# Reading a nanobody interface, mutation by mutation

The target is a DUF892 family protein from Alphaproteobacteria, possibly a single domain of it: MTDLEDRLERFETLTAECELITQLATDSTKREFYLKLAEQCRQLAVDLRQEIATKADATKTAATKAAA

The starting binder is a nanobody (VHH): QVQLVESGGGSVQAGGSLRLSCAASGNTLSDYVVGWFRQAPGKEREGVAALAVRFSITYYADSVKGRFTVSLDNAKNTVYLQMNSLKPEDTALYYCAATTLEGLGPIDDPGGYGYWGQGTQVTVSA

The predicted pose of the binder on its target:
């Protein structure tokens, strides 16, 4: 598992945890904090997924050129 | 991994202002949550404010909301607590603490923070 894939897993886990805390929280100030954090972590995970996919495509392209 | 040093405590009259600093060394704060806690004599340490540094997301306890502001100076790797409209009830030893985003527990629970400063005293006279 690459460093990017490790970071993606950590932020996906944090996103799920923050979403659970948000759903269970009765304190509105804490709920607002965790809601905002979940949204930011979710967006970061989306960005990491895209970066991983982009690097996978570049590697496949380079390997195809070397084989040709 | 990160070492924290508070400064800026002192004595002030009610209605006054102070700015506390939490200078970090050993690592940048970008992937940390920095919390401010305070402990008055005979009371439990309580969470006051926090900053998820990477995203600039803040938390404030109800007792200080609207009066206290947390901020970051990224160039100095320092988090500030601006305390306005101070009351005698704000008298306490103030601590900064840090934990990683991945290790974040309850935002206002001292037990969720692994790195602590030495504390700086704030005294507010009536």
């Amino acid at each position: 598992m690459t460093d990017l894939e490790d970071r993606l897993e950590r932020f996906e886990t944090l996103t799920a945890e923050c979403e659970l805390i948000t759903q269970l929280a009765t304190d509105s100030t804490k709920r607002e904090f965790y809601l905002k954090l979940a949204e930011q972590c979710r967006q970061l995970a989306v960005d990491l997924r895209q970066e991983i996919a982009t690097k996978a495509d570049a590697t496949k392209t380079a390997a195809t050129k070397a084989a040709a | 991994q990160v070492q924290l040093v508070e400064s800026g405590g002192g004595s002030v009259q009610a209605g006054g202002s102070l700015r506390l600093s939490c200078a970090a060394s050993g690592n940048t704060l970008s992937d940390y949550v920095v919390g401010w806690f305070r402990q008055a004599p005979g009371k439990e340490r309580e969470g006051v404010a926090a900053l998820a540094v990477r995203f600039s997301i803040t938390y404030y306890a109800d007792s200080v909301k609207g009066r206290f502001t947390v901020s970051l100076d990224n160039a100095k790797n320092t988090v500030y607590l601006q305390m306005n409209s101070l009351k005698p009830e704000d008298t306490a030893l103030y601590y900064c603490a840090a934990t990683t985003l991945e290790g974040l527990g309850p935002i206002d629970d001292p037990g969720g923070y692994g790195y602590w400063g030495q504390g700086t005293q704030v005294t507010v006279s009536a």

The site is mostly helical. Target residues Phe11, Leu14, Ile21, Phe33, Tyr34, Leu37, Cys41 and Leu44 offer largely nonpolar surface, while Arg7, Arg10, Glu17, Asp27, Thr29, Lys30, Glu32, Lys36 and Gln40 supply polar and charged groups. The nanobody approaches through its CDR2 and CDR3 loops.

All structures and binding changes here are computed predictions, not measurements. Each step mutates the template, the best design so far, and is compared with it. Numbering is sequential along each chain rather than by an antibody scheme, and residues belong to the binder unless marked as the target's.

## Step 1: T58P/L104G

Predicted affinity is essentially unchanged, so the template stays. Position 58 in CDR2 only grazes target Phe33, as threonine or proline. In CDR3, Gly104 gives up leucine's contact with that ring, and Gly105 loses its backbone hydrogen bond to target Tyr34. Neither contact appears essential.

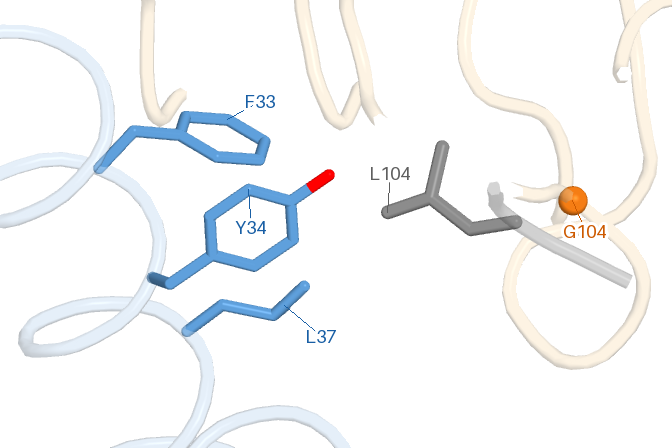
L104G near target Phe33, Tyr34 and Leu37, with the old side chain gray, the new one orange and target residues blue, as in all close-ups. Each close-up shows one of several predicted models, with close polar atoms joined by dashes; only those that persist from model to model count as bonds in the text.

## Step 2: P106L/I107V

The modelled interaction gets stronger, and both mutations enter the template. Pro106 hardly reached target Tyr34, whereas Leu106 rests against target Ile21. Val107 keeps isoleucine's contacts with target Phe33 and Tyr34, including the backbone hydrogen bond to the latter. The added nonpolar contact may explain the gain, though neither mutation is tested alone.

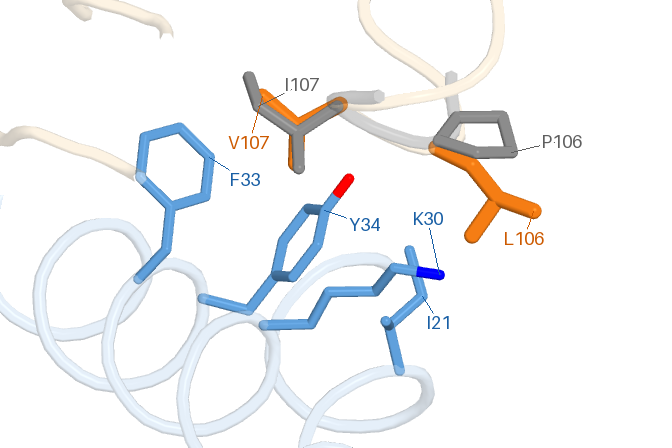
P106L and I107V with target Ile21, Lys30, Phe33 and Tyr34.

## Step 3: R54M/T100R

Predicted affinity is higher, making this the new template. Arg54 touched target Leu44 but sat near the like charge of target Arg7. Neutral Met54 lies against target Phe11 instead, plausibly relieving repulsion. Position 100 has no steady target contact before or after.

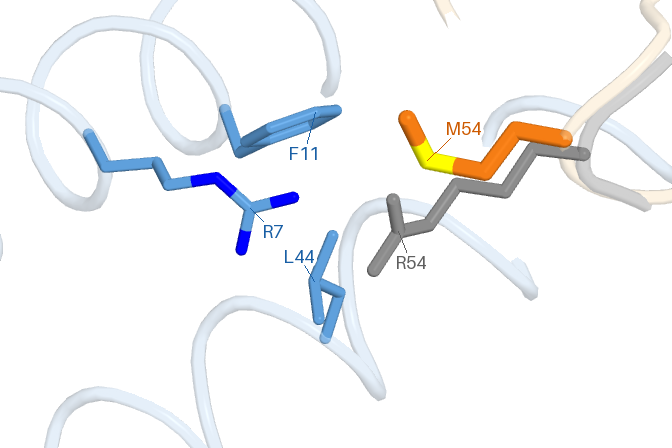
R54M with target Arg7, Phe11 and Leu44.

## Step 4: T58I/G105I

The modelled interaction holds about level, and neither mutation is kept. Ile58 brushes target Phe33 as threonine did, and Ile105 makes the same backbone hydrogen bond to target Tyr34 as glycine. The extra nonpolar bulk finds no new partner.

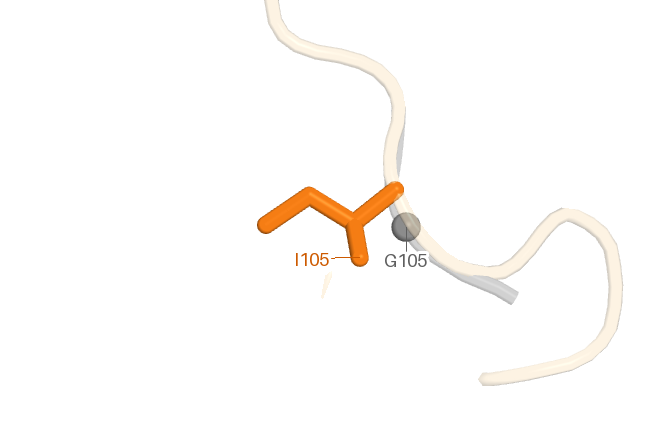
G105I, with no target residue near enough to be drawn.

## Step 5: T58P/L104P

This pair raises predicted affinity and is carried forward. Pro58 remains marginal, Pro104 gives up leucine's contact with target Phe33, and Gly105 loses its hydrogen bond to target Tyr34. Elsewhere, Phe55 gains target Leu44 and Leu106 gains target Tyr34, although Arg100 nears the like charge of target Arg10. Step 1 put glycine at 104 in an earlier template without benefit, so proline may help by shaping CDR3.

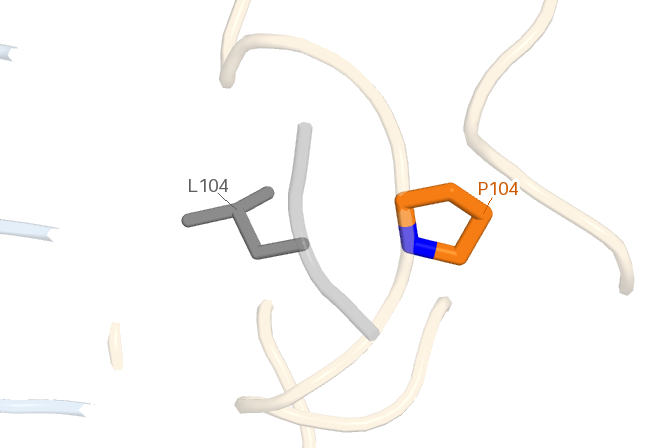
L104P, with the old binder laid onto the new pose and no target residue near enough to be drawn.

## Step 6: Y59R/G105N

The modelled interaction gets much weaker, and the pair is dropped. Tyr59 lay across target Thr29, Lys30 and Phe33. Arg59 keeps Phe33 and adds a salt bridge to target Asp27 and a hydrogen bond to target Thr29, while Asn105 restores the backbone bond to target Tyr34. However, Phe55 loses target Leu44, Ile57 loses target Gln40, and Glu102 loses a salt bridge to target Arg10. The new polar bonds apparently cannot offset a poorer overall fit.

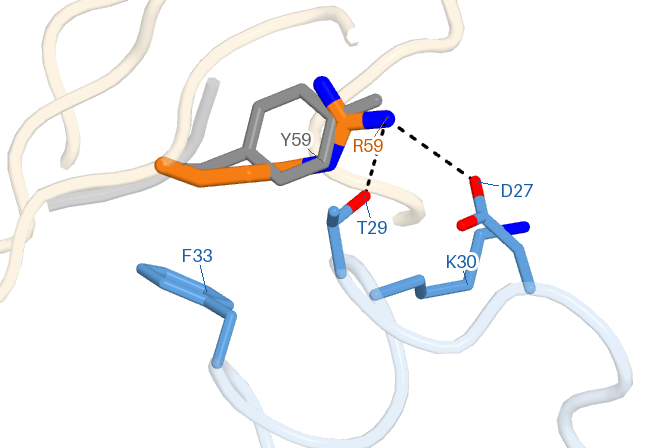
Y59R with target Asp27, Thr29, Lys30 and Phe33.

## Step 7: A52F/P58S

Predicted affinity is lower, so the template stands. Ala52 touched only target Phe33, and Phe52 also reaches target Leu14 and Leu37. Ser58 stays marginal, and Glu102 loses its salt bridge to target Arg10. Crowding by the ring or loss of proline's rigidity could be responsible, but the contacts do not settle it.

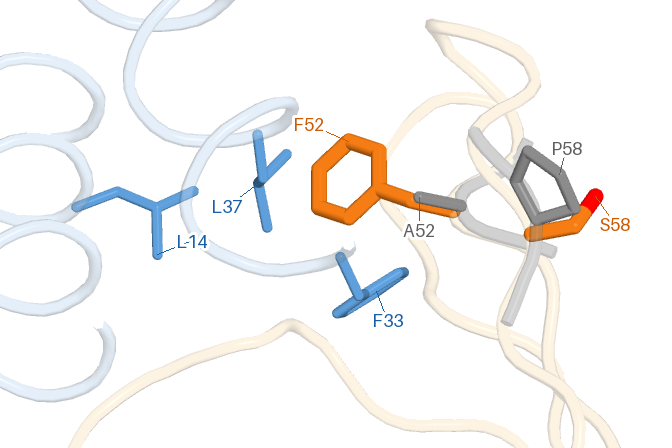
A52F and P58S with target Leu14, Phe33 and Leu37.

## Step 8: L101Q/V107W

Predicted affinity falls sharply, and both mutations are rejected. The model cannot place this binder reliably, so its contacts are unknown. In the template, Leu101 meets target Leu14 and Leu37, and Val107 meets target Phe33 and Tyr34. Glutamine's polarity, tryptophan's bulk, or both may disturb this arrangement.

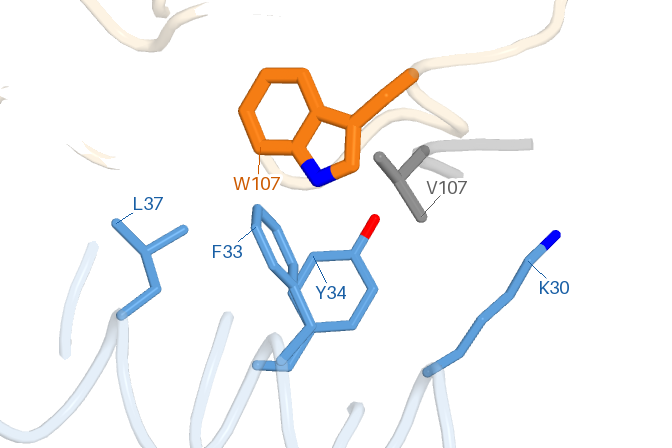
V107W with target Lys30, Phe33, Tyr34 and Leu37.

## Step 9: I57V/L101N

The modelled interaction weakens, leaving the template in place. Ile57 spanned target Phe33, Lys36, Leu37 and Gln40, but the shorter valine keeps only Phe33 and Lys36. Polar Asn101 loses target Leu37 and merely skims target Arg10 and Leu14. Both probably leave nonpolar surface poorly covered, even though Phe55 picks up target Phe11.

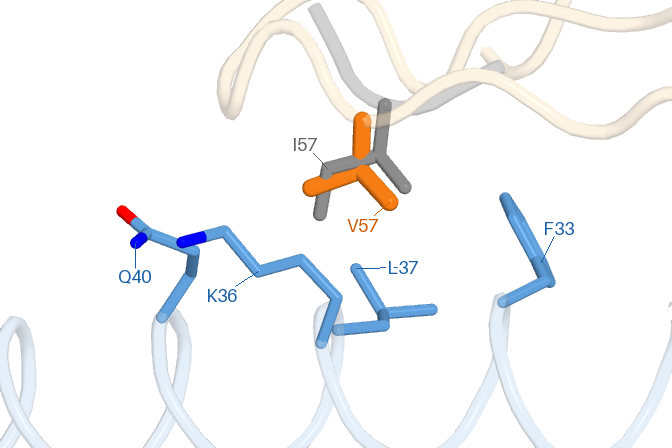
I57V with target Phe33, Lys36, Leu37 and Gln40.

## Step 10: F55T/I57Y

Predicted affinity is far lower, with no trustworthy pose, and the pair is discarded. The template's Phe55 covers target Leu37, Gln40, Cys41 and Leu44, beside Ile57. Threonine may be too small for that surface, and tyrosine too large for its neighbour's place.

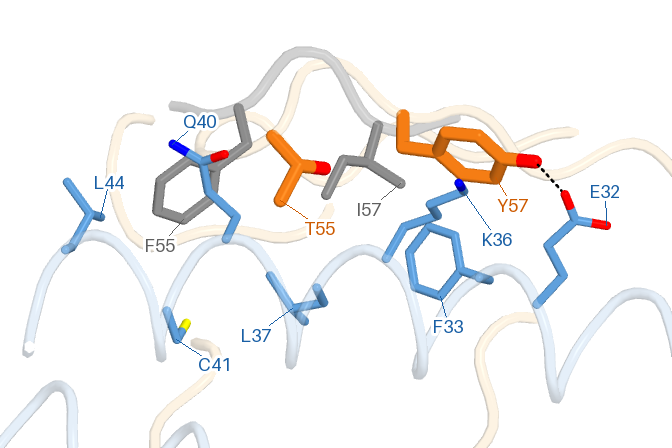
F55T and I57Y with target Glu32, Phe33, Lys36, Leu37, Gln40, Cys41 and Leu44.

## Step 11: I57V/Y59R

A weaker modelled interaction keeps this pair out of the template. Val57 again loses target Leu37 and Gln40. Arg59 again bonds to target Asp27 and Thr29 but gives up tyrosine's contact with target Lys30, and Asp108 also fits less closely against that lysine. Each mutation has now lost with different partners, which casts suspicion on both.

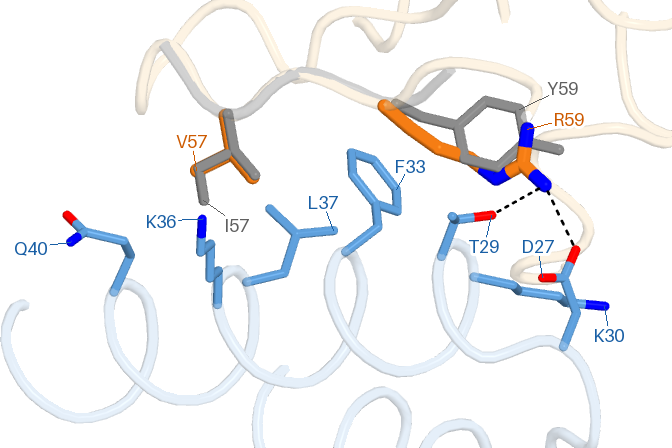
I57V and Y59R with target Asp27, Thr29, Lys30, Phe33, Lys36, Leu37 and Gln40.

## Step 12: Y59K/L101Y

The modelled interaction is much weaker, and neither mutation is retained. The pose is too uncertain to read. Lysine removes the ring at 59 and may bring positive charge near target Lys30, while tyrosine at 101 may fit poorly against target Leu14 and Leu37.

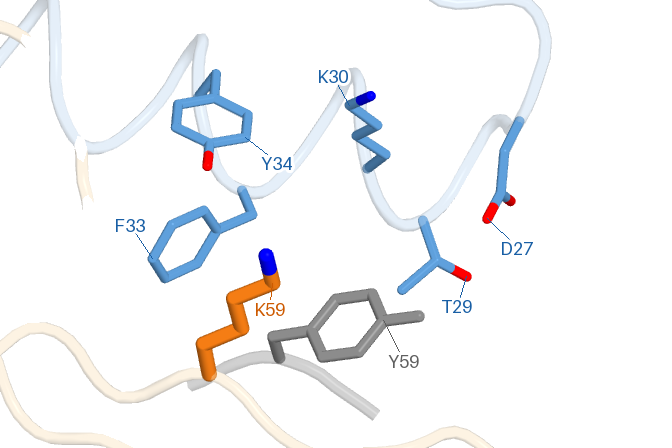
Y59K with target Asp27, Thr29, Lys30, Phe33 and Tyr34.

## Step 13: Y59S/D108E

Predicted affinity drops steeply, so the template is unchanged. Of tyrosine's partners, little Ser59 keeps only target Phe33. Glu108 preserves the salt bridge to target Lys30 and avoids aspartate's proximity to target Asp27, but no longer nestles against the lysine. Phe55, Ile57 and Val107 also shed contacts, suggesting a broadly looser interface.

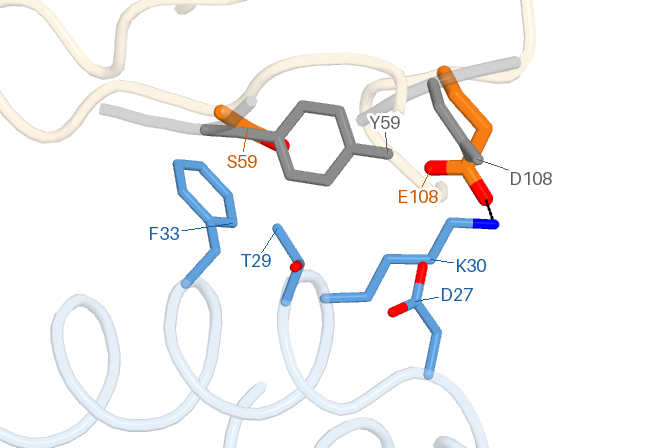
Y59S and D108E with target Asp27, Thr29, Lys30 and Phe33.

## Step 14: A52P/G105Y

The modelled interaction gets weaker, and the pair is set aside. Pro52 adds target Leu37 to alanine's contact with target Phe33, and Tyr105 regains the backbone bond to target Tyr34. Asp62 and Lys65 gain hydrogen bonds to target Thr29, but Leu106 leaves target Ile21 and Tyr34. These mixed changes give no clear explanation.

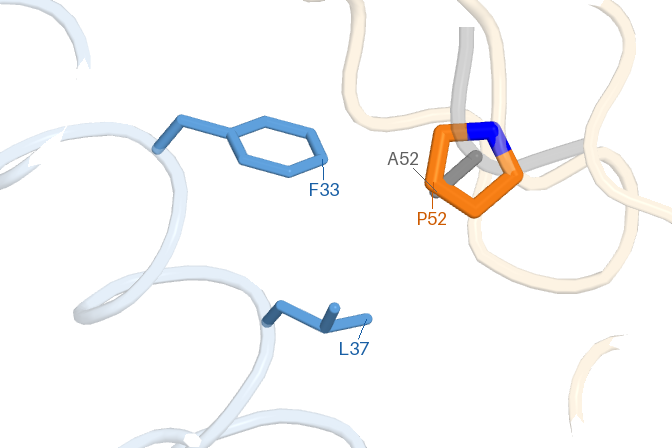
A52P with target Phe33 and Leu37.

## Step 15: M54R/G114D

Predicted affinity declines, and the template is retained. Restoring Arg54 trades target Phe11 for Leu44 and returns a positive charge to the vicinity of target Arg7. Position 114 has no steady target contact either way. This mirrors step 3 and supports a preference for methionine, although Asp114 could act indirectly.

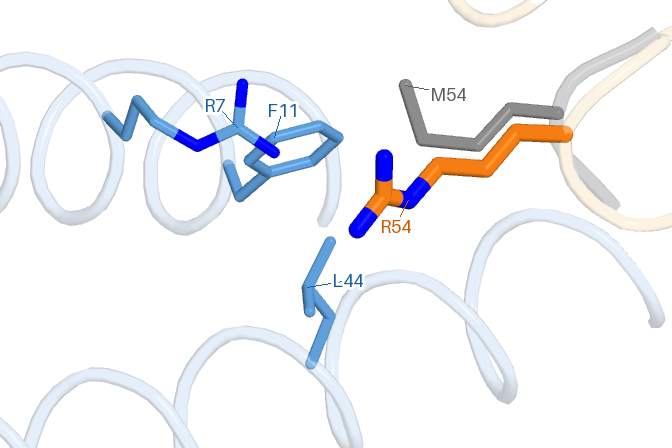
M54R with target Arg7, Phe11 and Leu44.

## Step 16: Y59W/G105I

The modelled interaction strengthens, and both mutations join the template. Trp59 keeps tyrosine's contacts with target Thr29, Lys30 and Phe33 and adds a hydrogen bond to Thr29. Ile105 reaches target Leu14 and restores the backbone bond to target Tyr34.

Other CDR3 contacts shift too. Leu101's backbone bonds to target Arg10, Pro104 meets target Glu17 and Val107 meets target Lys30, while Glu102's salt bridge and Leu106's contacts disappear. G105I brought no gain in step 4, but its surroundings differ here, so tryptophan cannot take sole credit.

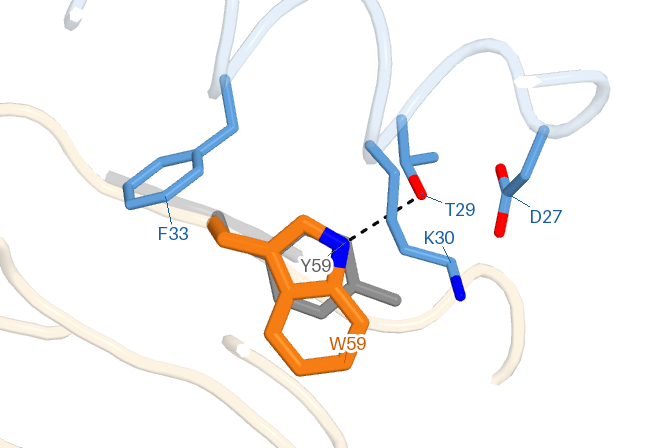
Y59W with target Asp27, Thr29, Lys30 and Phe33.

## Step 17: P58T/I105P

Predicted affinity is lower, and neither mutation is adopted. Thr58 stays peripheral. Pro105 keeps the backbone bond and exchanges target Leu14 for Phe33, Tyr34 and Leu37, while Pro104 gains target Leu14 and Ile21. The cost may lie elsewhere: Asp31 loses its salt bridge to target Arg10, Glu102 leaves that arginine, and Val107 leaves target Lys30.

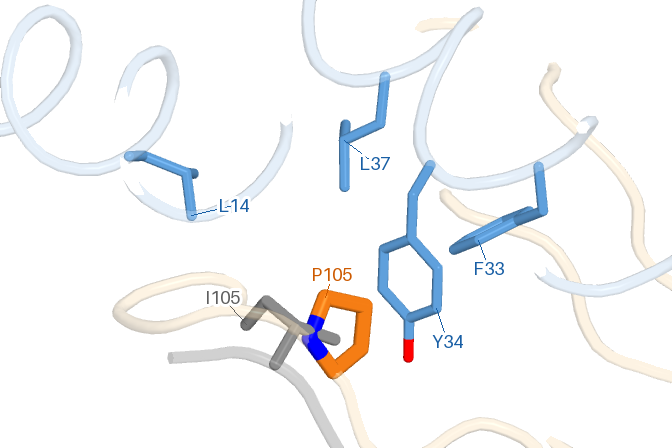
I105P with target Leu14, Phe33, Tyr34 and Leu37.

## Step 18: F55V/I105T

The modelled interaction weakens greatly, so the template stays. Val55 retains only target Gln40, abandoning Leu37, Cys41 and Leu44. Thr105 keeps the backbone bond but loses target Leu14, and Val107 fits less closely against target Lys30 and Tyr34. Both smaller side chains probably bury too little nonpolar surface.

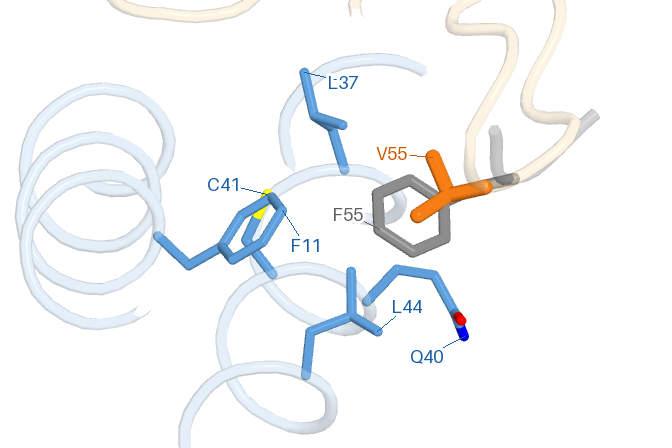
F55V with target Phe11, Leu37, Gln40, Cys41 and Leu44.

## Step 19: F55P/P104A

Predicted affinity is much lower, and the pair is rejected. Pro55 touches target Leu37 and Gln40 but misses Cys41 and Leu44. Ala104 stays against target Glu17 and adds a backbone hydrogen bond to it, yet Met54, Glu102 and Ile105 all lose contacts. Losing the aromatic ring, proline's restraint at 104, or both may unsettle the loops.

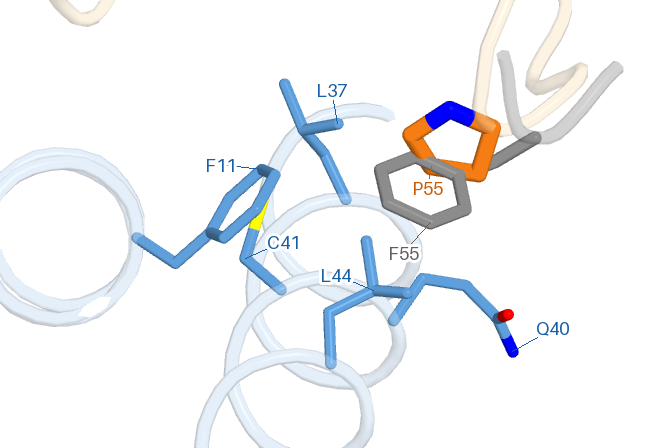
F55P with target Phe11, Leu37, Gln40, Cys41 and Leu44.

## The resulting design

The best design comes from step 16 and carries R54M/T58P/Y59W/T100R/L104P/G105I/P106L/I107V. Its modelled interface is confident, and its predicted affinity is far higher than that of the start.

Its sequence is: QVQLVESGGGSVQAGGSLRLSCAASGNTLSDYVVGWFRQAPGKEREGVAALAVMFSIPWYADSVKGRFTVSLDNAKNTVYLQMNSLKPEDTALYYCAATRLEGPILVDDPGGYGYWGQGTQVTVSA

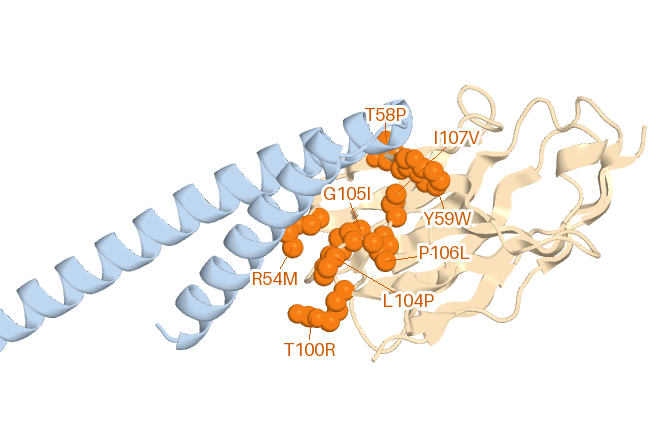
The whole final complex, with the target pale blue, the binder pale orange and side chains that differ from the start as orange spheres.

## What this target wants

The predictions favor close nonpolar coverage of the helices, although mutations always came in pairs and individual preferences remain inferences. In CDR2, they favor phenylalanine at 55 over target Leu37, Cys41 and Leu44, isoleucine at 57 spanning target Phe33 to Gln40, and a large aromatic at 59 over target Thr29, Lys30 and Phe33. Position 54 suits a neutral, nonpolar side chain beside target Phe11, and 52 does best left as alanine.

In CDR3, they favor leucine at 101 and isoleucine at 105 against target Leu14, a modest branched residue at 107 against target Phe33 and Tyr34, and proline at 104, perhaps for loop shape. Backbone hydrogen bonds to target Tyr34 and Arg10 accompany this fit, as do salt bridges from Asp108 to target Lys30, Asp31 to target Arg10 and Lys65 to target Glu32.

The predictions argue against shrinking 55, 57 or 59, placing positive charge at 54 or 59, putting polar groups at 101, and adding bulky rings at 57, 101 or 107. Above all, they disfavor buying a new polar bond at the expense of the surrounding nonpolar fit.